The target was TsaE from Desulfobacterales, a protein involved in making the tRNA modification threonylcarbamoyladenosine. Its site comprised helical residues, including N22, M25, A26, Y29 and P60, and nearby loop residues such as G66 and D165.

Target sequence: MNAGSSNRPGAFEREFLTRSANQTMALGYALGSALKRPLALFLFGDLGSGKTAFVQGLAPGLGVPGTVAVTSPTYTLVNEYPGRLPLFHVDLYRLPSPADPDEIGLLEIFEENGIVAVEWAERLHAGDLPTCRLDLFFTVTGDSTRSIRIIAYGLDLPDLLKDIDV

Starting nanobody (VHH), numbered sequentially along the chain: QVQLQESGGGLVQAGGSLRLSCAAAGRTSDIYIMGWFRQAPGKEREFVGTMDTRVDFTYYADSVKGRFIISRDNAKNTVYLQMNSLKPEDTAVYYCAASKRFFTSESRVDYWGQGTQVTVSS

Backbone model:
């Protein structure tokens, strides 16, 4: 699913290789620490590919206390965590493809002043993705190893990705 | 300018425990990442663990995960390294490190302590 969004000027891609769930979590922390403005993150990848571990790091990077348990909201659809920027953790796993973002209130969540991390973003039509966003593609490359490709759509987002270091 | 002072090093038998402390003084308002490195005889200094003291996020080297625990006391500007199930290969000089940036390598560390010796006998 790359129609429309892949045509934007300024698209930028960076690949991160991790060798453990801890490293995937640290990548999430590094990105969360760098995010200063509201943004939607769309997470693509199979079960066990590291999406939830990434969000578990993203949360403390955004200032969510480490004592707060961050789990995939598979049944609740959305969990909200207070932080420096609020984190809306969305899991579309249980929804049909394509999911209607209006029916789950996703469009309203995108308008909140926070970070929206959407697991199982494959459930959405490409036309429902915001123009300014990060797409994250998680691939299992070995028993403990993962590839996380991050594609930035938006004028200031490529500079953000260039500064990430784990 | 920040000064870091480690304490708590010493000699301990294998299987034992030891707790190190690192007190931060000076201009600490922008220093919220604190952690530990160690240097064994004849080896390069290596990362042990780090903590974002604002949110208690911790990250550990694989060799110590599950045995070492970083904690903090904000009132004292102090972080601790609780070292459990110690092994002879944990013998090293342990250095406190501090930064405004998350670190797992020396290049991102802004301030270093003087180091404290930990010796684990078999």
């Amino acid at each position: 699913m790359n129609a429309g969004s892949s045509n934007r000027p300024g698209a930028f891609e960076r690949e991160f290789l991790t060798r453990s769930a801890n490293q995937t979590m640290a990548l999430g922390y590094a990105l969360g620490s760098a995010l200063k403005r509201p943004l939607a993150l769309f997470l693509f990848g199979d079960l066990g590919s590291g999406k939830t571990a990434f969000v578990q790091g993203l949360a403390p990077g955004l200032g969510v206390p480490g004592t707060v348990a961050v789990t995939s909201p598979t049944y609740t659809l959305v969990n909200e965590y207070p932080g420096r920027l609020p984190l809306f953790h969305v899991d579309l796993y249980r929804l049909p493809s394509p999911a209607d973002p209006d029916e789950i209130g996703l469009l309203e969540i995108f308008e909140e002043n926070g970070i929206v991390a959407v697991e199982w973003a494959e459930r959405l039509h490409a036309g429902d993705l915001p123009t300014c966003r990060l797409d994250l593609f998680f691939t299992v490359t070995g028993d403990s190893t993962r590839s996380i490709r991050i594609i930035a759509y938006g004028l200031d987002l490529p500079d953000l990705l260039k500064d990430i270091d784990v | 300018q920040v000064q870091l002072q480690e304490s708590g090093g010493g000699l301990v038998q294998a299987g034992g425990s030891l707790r190190l402390s690192c007190a931060a003084a000076g201009r600490t308002s922008d220093i919220y990442i604190m952690g530990w490195f160690r240097q064994a005889p004849g080896k390069e200094r290596e990362f042990v663990g780090t903590m974002d003291t604002r949110v208690d996020f911790t990250y550990y080297a694989d060799s110590v995960k599950g045995r070492f625990i970083i904690s903090r006391d904000n009132a004292k500007n102090t972080v601790y390294l609780q070292m459990n199930s110690l092994k002879p290969e944990d013998t090293a000089v342990y250095y406190c490190a501090a930064s405004k940036r998350f670190f797992t390598s020396e290049s991102r560390v802004d301030y270093w302590g003087q180091g404290t010796q930990v010796t684990v006998s078999s």

Every structure and outcome here was computed, and none rests on a binding measurement. At the start, the binder's D52, F57 and F102 surrounded target Y29, its Y59 and K65 met target N22, and its R108 paired with target D165. Each step made swaps in the binder and was compared with the reference, the best design up to that point.

Step 1 was I33Y/M34V/R108A. In CDR1, I33 grazed target Y29 and M34 had no steady contact, while R108 in CDR3 formed a salt bridge with target D165. The predicted effect was negative. Y33 lay against target Y29 and hydrogen-bonded to it, but alanine gave up the salt bridge and binder V55 lost part of its packing. Those losses may have outweighed the gain.

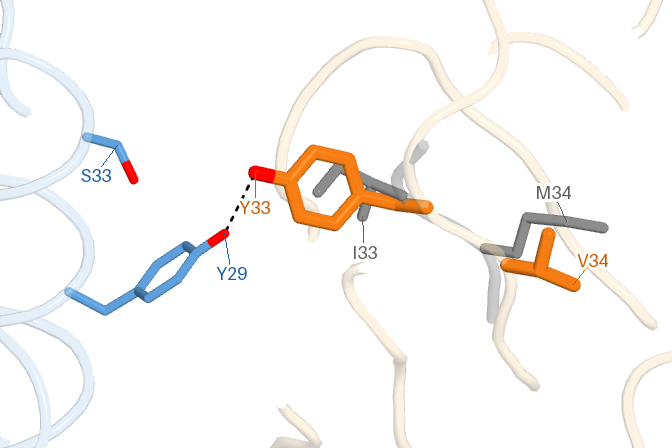
I33Y and M34V near target Y29 and S33, with old side chains in gray, new ones in orange and target residues in blue. The close-ups each come from a single predicted structure, whose polar contacts are dashed; some don't hold up in repeat predictions, and the text doesn't count them.

Step 2, T104M, replaced a CDR3 threonine that lightly touched target V166. This had a negative predicted effect. Methionine rested against V166, so the added hydrophobic contact does not explain the result.

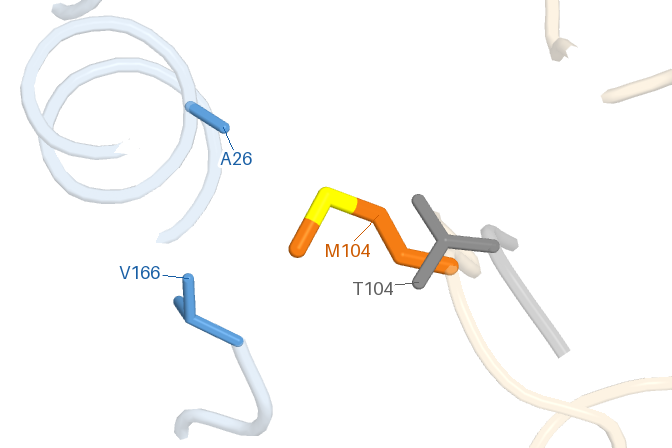
T104M with target A26 and V166.

Step 3 combined I33Y/V55G/S99N. I33 brushed target Y29, and S99 in CDR3 had no lasting contact. V55 in CDR2 lay against target P60, G63, V64 and P65 and bonded backbone to backbone with G66. The predicted effect was positive, and the variant became the reference. The pose shifted: Y33 packed and hydrogen-bonded with target Y29, while G55 and N99 made no steady contact. Binder D56, Y60 and D62 gained hydrogen bonds to target G66, N22 and S20, respectively, though the salt bridge from binder R108 to target D165 was lost. The tyrosine and the new polar contacts plausibly helped, but no swap could be credited alone.

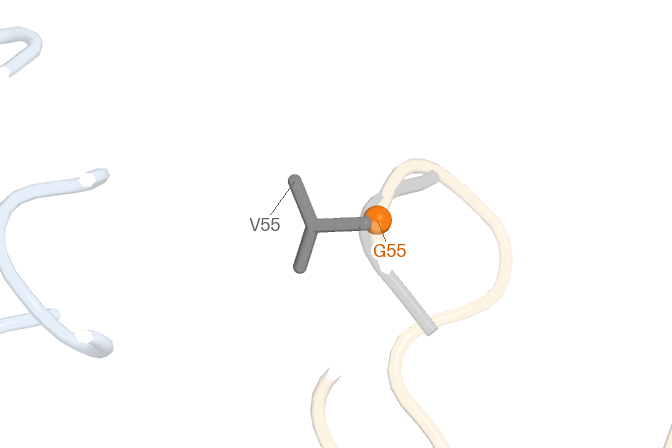
V55G, with the old binder laid onto the new pose and no target residue close enough to be drawn.

In step 4, Y33N replaced the tyrosine that packed and hydrogen-bonded with target Y29. The predicted effect was negative. Asparagine hardly reached Y29, and binder Y60 and D62 lost their hydrogen bonds to target N22 and S20. A small polar group apparently could not replace the ring's reach and surface.

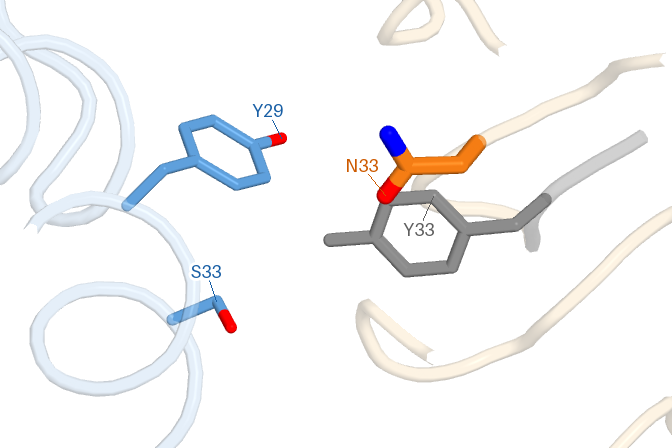
Y33N with target Y29 and S33.

Step 5 was D56E/F102I/F103M. D56 bonded to the backbone of target G66, F102 lay on target Y29 and A30, and F103 skimmed target D165. A strongly negative effect was predicted. The complex could not be placed reliably. Losing the flat ring of F102 against the helix was one possible cause.

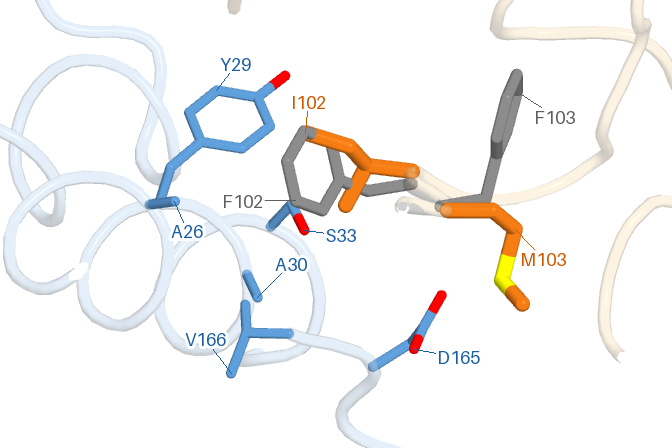
F102I and F103M laid onto the earlier pose, with target A26, Y29, A30 and D165.

Step 6, Y32N/G55T/N99S, changed residues with no steady target contact. The predicted effect was about neutral, and the reference stayed. The new residues also remained clear of the target. Binder Y59 gained a hydrogen bond to the backbone of target N22, while binder D56, T104 and S105 lost bonds to target G66 or D165.

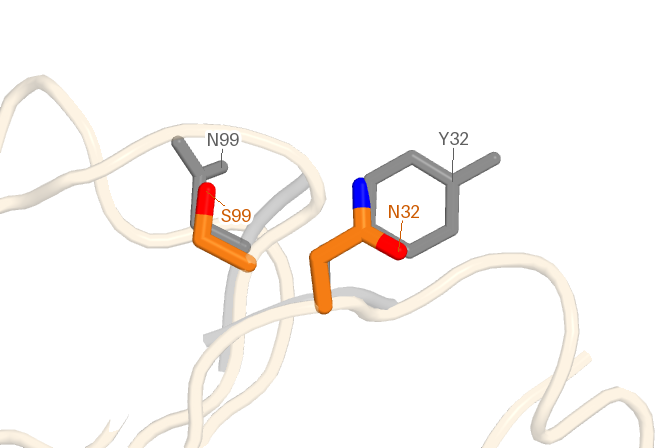
Y32N and N99S, with no target residue close enough to be drawn.

Step 7 brought F57I/F103Y/S105D. F57 in CDR2 covered target M25, Y29 and P60, F103 grazed target D165, and S105 hydrogen-bonded to that aspartate. The predicted effect was strongly negative, with no trustworthy pose. Isoleucine removed a ring from a hydrophobic patch, and D105 would have put negative charge beside target D165. Either could have been responsible.

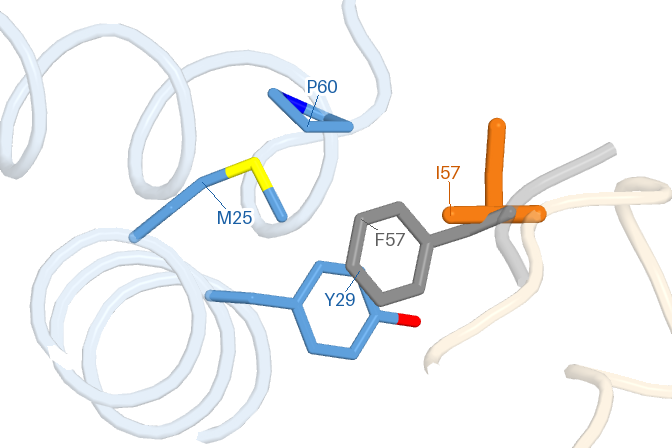
F57I laid onto the earlier pose, with target M25, Y29 and P60.

Step 8 made Y32N alone, at a CDR1 position without steady target contact. Its predicted effect was positive, and it was carried forward. N32 made no contact either, and binder D56 lost its bond to target G66, so the interface offered no explanation. By comparison, G55T/N99S together seemed to have cancelled this benefit in step 6.

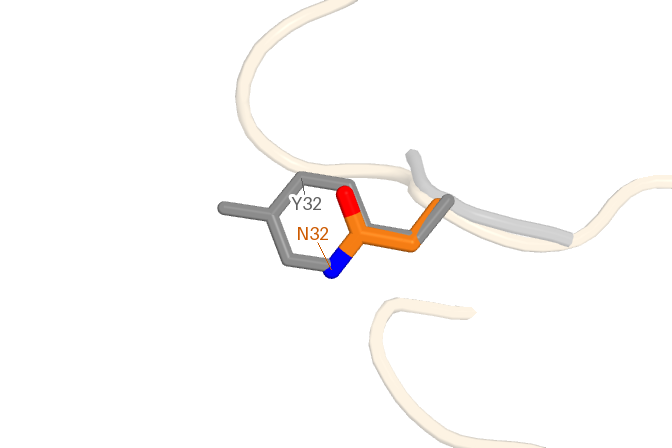
Y32N, with no target residue close enough to be drawn.

Step 9 was Y33H/F102Y/F103V. Y33 packed and hydrogen-bonded with target Y29, F102 lay on target Y29 and A30, and F103 brushed target D165. The predicted effect proved strongly negative. Each replacement kept its predecessor's contacts, but binder Y60 and D62 lost their bonds to target N22 and S20, while binder D56 settled against target P65 and G66. Similar local chemistry may have concealed a poorer overall fit.

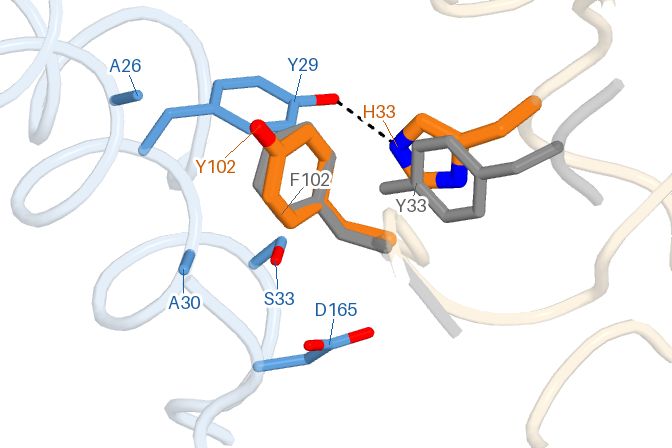
F102Y and Y33H with target A26, Y29 and A30.

Step 10 introduced Y33M/T104R/S105Y. Y33 engaged target Y29, and both T104 and S105 hydrogen-bonded to target D165. Here the predicted effect was strongly negative. The pose moved, and M33 touched Y29 without a hydrogen bond. R104 and Y105 only grazed target V166, with the bonds to D165 gone, and binder Y60 and D62 lost their bonds to target N22 and S20. The bulkier CDR3 residues may not have fitted beside the target's C-terminus.

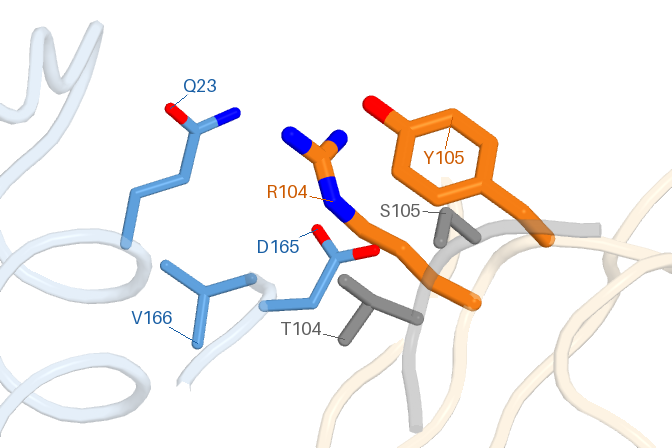
T104R and S105Y with target Q23, D165 and V166.

Step 11 was F57W/Y59R/S105P. F57 covered target M25, Y29 and P60, Y59 rested on target N22 and A26, and S105 bonded to target D165. The predicted effect was strongly negative, and the binding mode became uncertain. Proline lacks both serine's hydroxyl and its backbone NH, and arginine would have brought charge to a largely uncharged helix face. Their shares could not be separated from the tryptophan's.

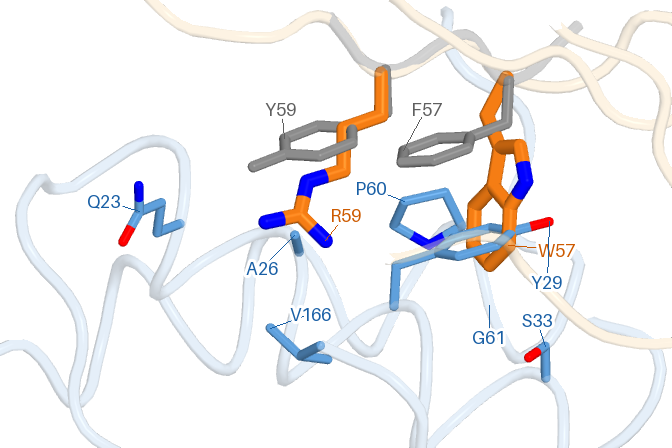
F57W and Y59R laid onto the earlier pose, with target A26, Y29 and P60.

Step 12 joined Y33S/Y59K/T104V. Y33 met target Y29, Y59 lay on target N22 and A26, and the backbone of T104 bonded to target D165. The predicted effect was strongly negative. No dependable pose emerged, perhaps because both tyrosine rings had been taken from the helix at once.

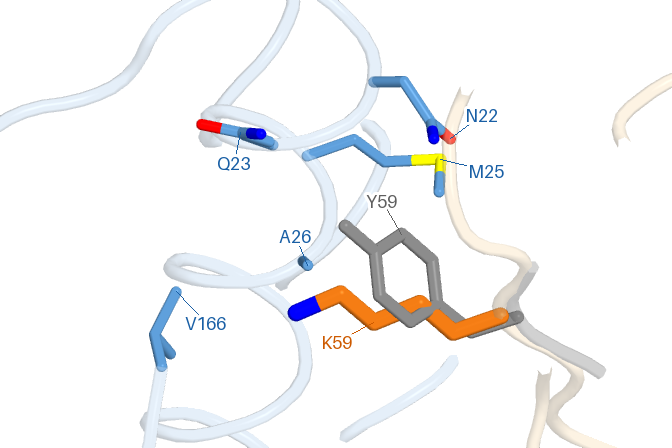
Y59K laid onto the earlier pose, with target N22, M25 and A26.

Step 13 was I31L/M34V/F103Y. Neither CDR1 residue had steady target contact, and F103 only skimmed target D165. A positive effect was predicted, making this the new reference. Y103 hydrogen-bonded to target D163 and lay against D163 and D165, while L31 and V34 stayed clear. Binder F102 gained contact with target A26 and V166. Against this, binder T104 and S105 gave up earlier hydrogen bonds to D165, and binder R101 approached the like-charged target K36. A hydroxyl donor suited the acidic patch and was a likely contributor, though F103Y was never tested alone.

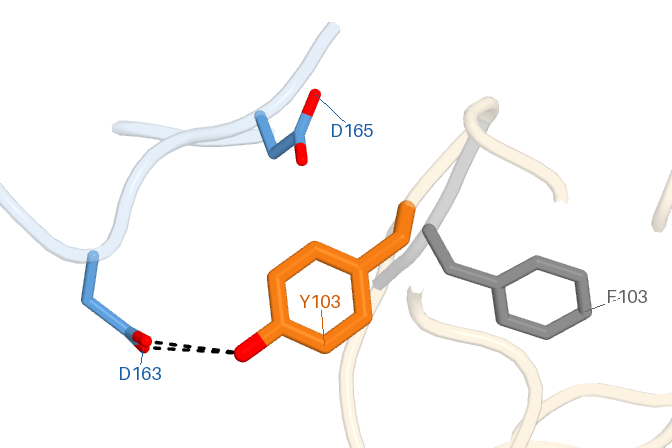
F103Y with target D163 and D165.

Step 14, F57W, enlarged the ring lying on target Y29 and P60. The predicted effect was negative. Tryptophan touched the same residues, which suggested that its extra bulk found no useful surface and fitted less well.

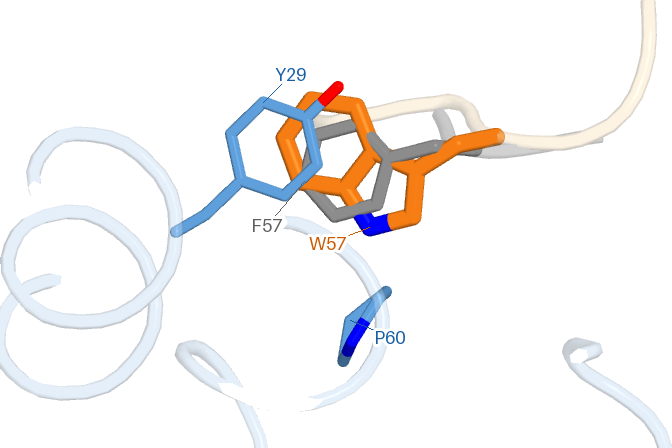
F57W with target Y29 and P60.

In step 15, D52I replaced a CDR2 aspartate that by then only brushed target Y29. The predicted effect was strongly negative. Isoleucine made the same slight contact, leaving the drop unexplained by the interface. The aspartate may have supported the shape of its own loop.

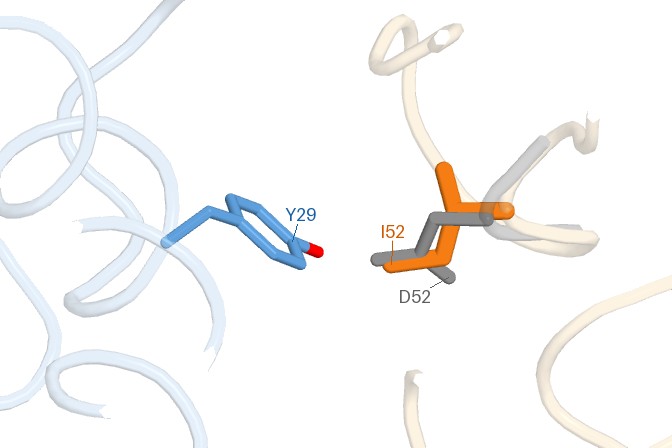
D52I with target Y29.

Step 16 was Y33A/N99G/R108V. Y33 packed and hydrogen-bonded with target Y29, N99 had no steady contact, and R108 by now formed salt bridges with target D163 and D165. The effect was predicted to be strongly negative, and the binder had no reliable placement. Removing the ring and the charge pairing together probably undermined separate parts of the interface.

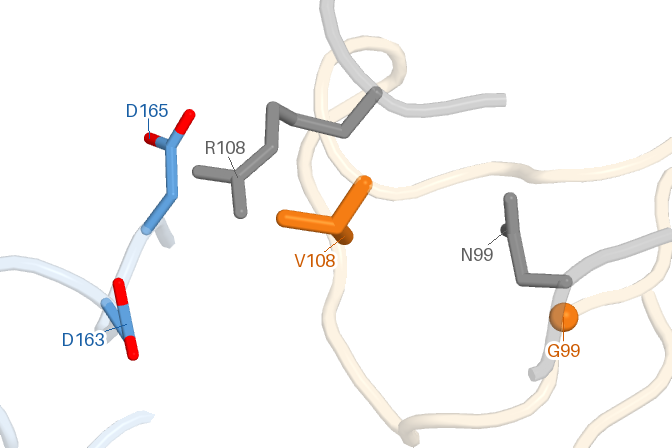
R108V and N99G with target D163 and D165.

Step 17, F57L, changed the phenylalanine resting on target Y29 and P60. This single swap had a strongly negative predicted effect, leaving the pose in doubt. Leucine is hydrophobic but smaller and not flat. Together with F57W, this suggested a need for a ring of about phenylalanine's size.

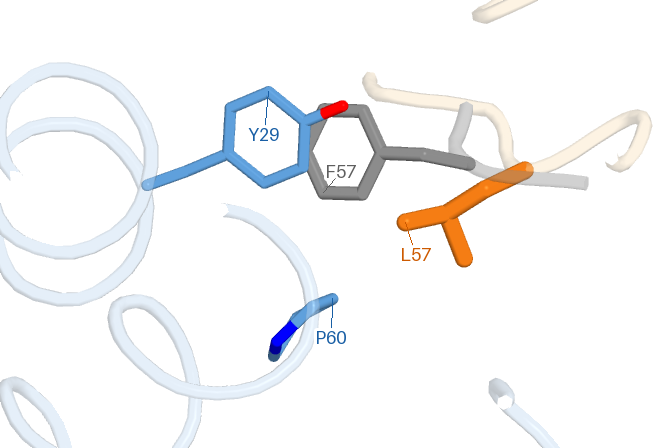
F57L with target Y29 and P60.

Step 18, Y33E, replaced the tyrosine that lay against and bonded to target Y29. The predicted effect was strongly negative. No convincing pose remained. Glutamate can accept hydrogen bonds, but it lacks a ring, and its charge would probably be costly to bury there.

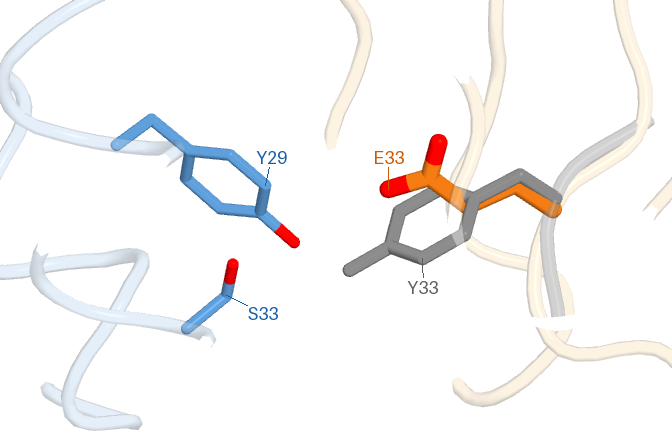
Y33E laid onto the earlier pose, with target Y29 and S33.

The best design was the reference from step 13, carrying I31L/Y32N/I33Y/M34V/V55G/S99N/F103Y. Its predicted interface was confident, and the predicted effect relative to the start was strongly positive.

Final sequence: QVQLQESGGGLVQAGGSLRLSCAAAGRTSDLNYVGWFRQAPGKEREFVGTMDTRGDFTYYADSVKGRFIISRDNAKNTVYLQMNSLKPEDTAVYYCAANKRFYTSESRVDYWGQGTQVTVSS

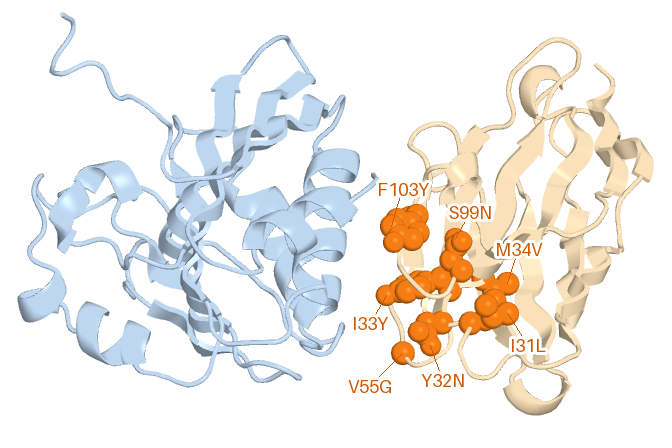
The whole final complex, with the target in pale blue, the binder in pale orange and side chains that differ from the start as orange spheres.

The predictions favored aromatic side chains around target Y29. Binder position 33 did best with tyrosine, which offered both packing and a hydrogen bond, and position 57 with phenylalanine against target Y29 and P60. Binder F102 and Y59 covered more of the same helix, although they were only changed alongside other residues. At one edge, the binder's framework residues Y60, D62 and K65 hydrogen-bonded to target N22, and D62 also to S20. At the other, the acidic target D163 and D165 were matched by a hydroxyl-bearing ring at binder 103 and a positive charge at 108.

Away from close contact, the predictions favored asparagine at binder 32 and keeping aspartate at 52. They argued against asparagine or glutamate at 33, leucine or tryptophan at 57, and methionine at 104. With less certainty, they also disfavored basic residues at 59, removing R108, and swaps that loosened the hydrogen bonds to target S20 and N22.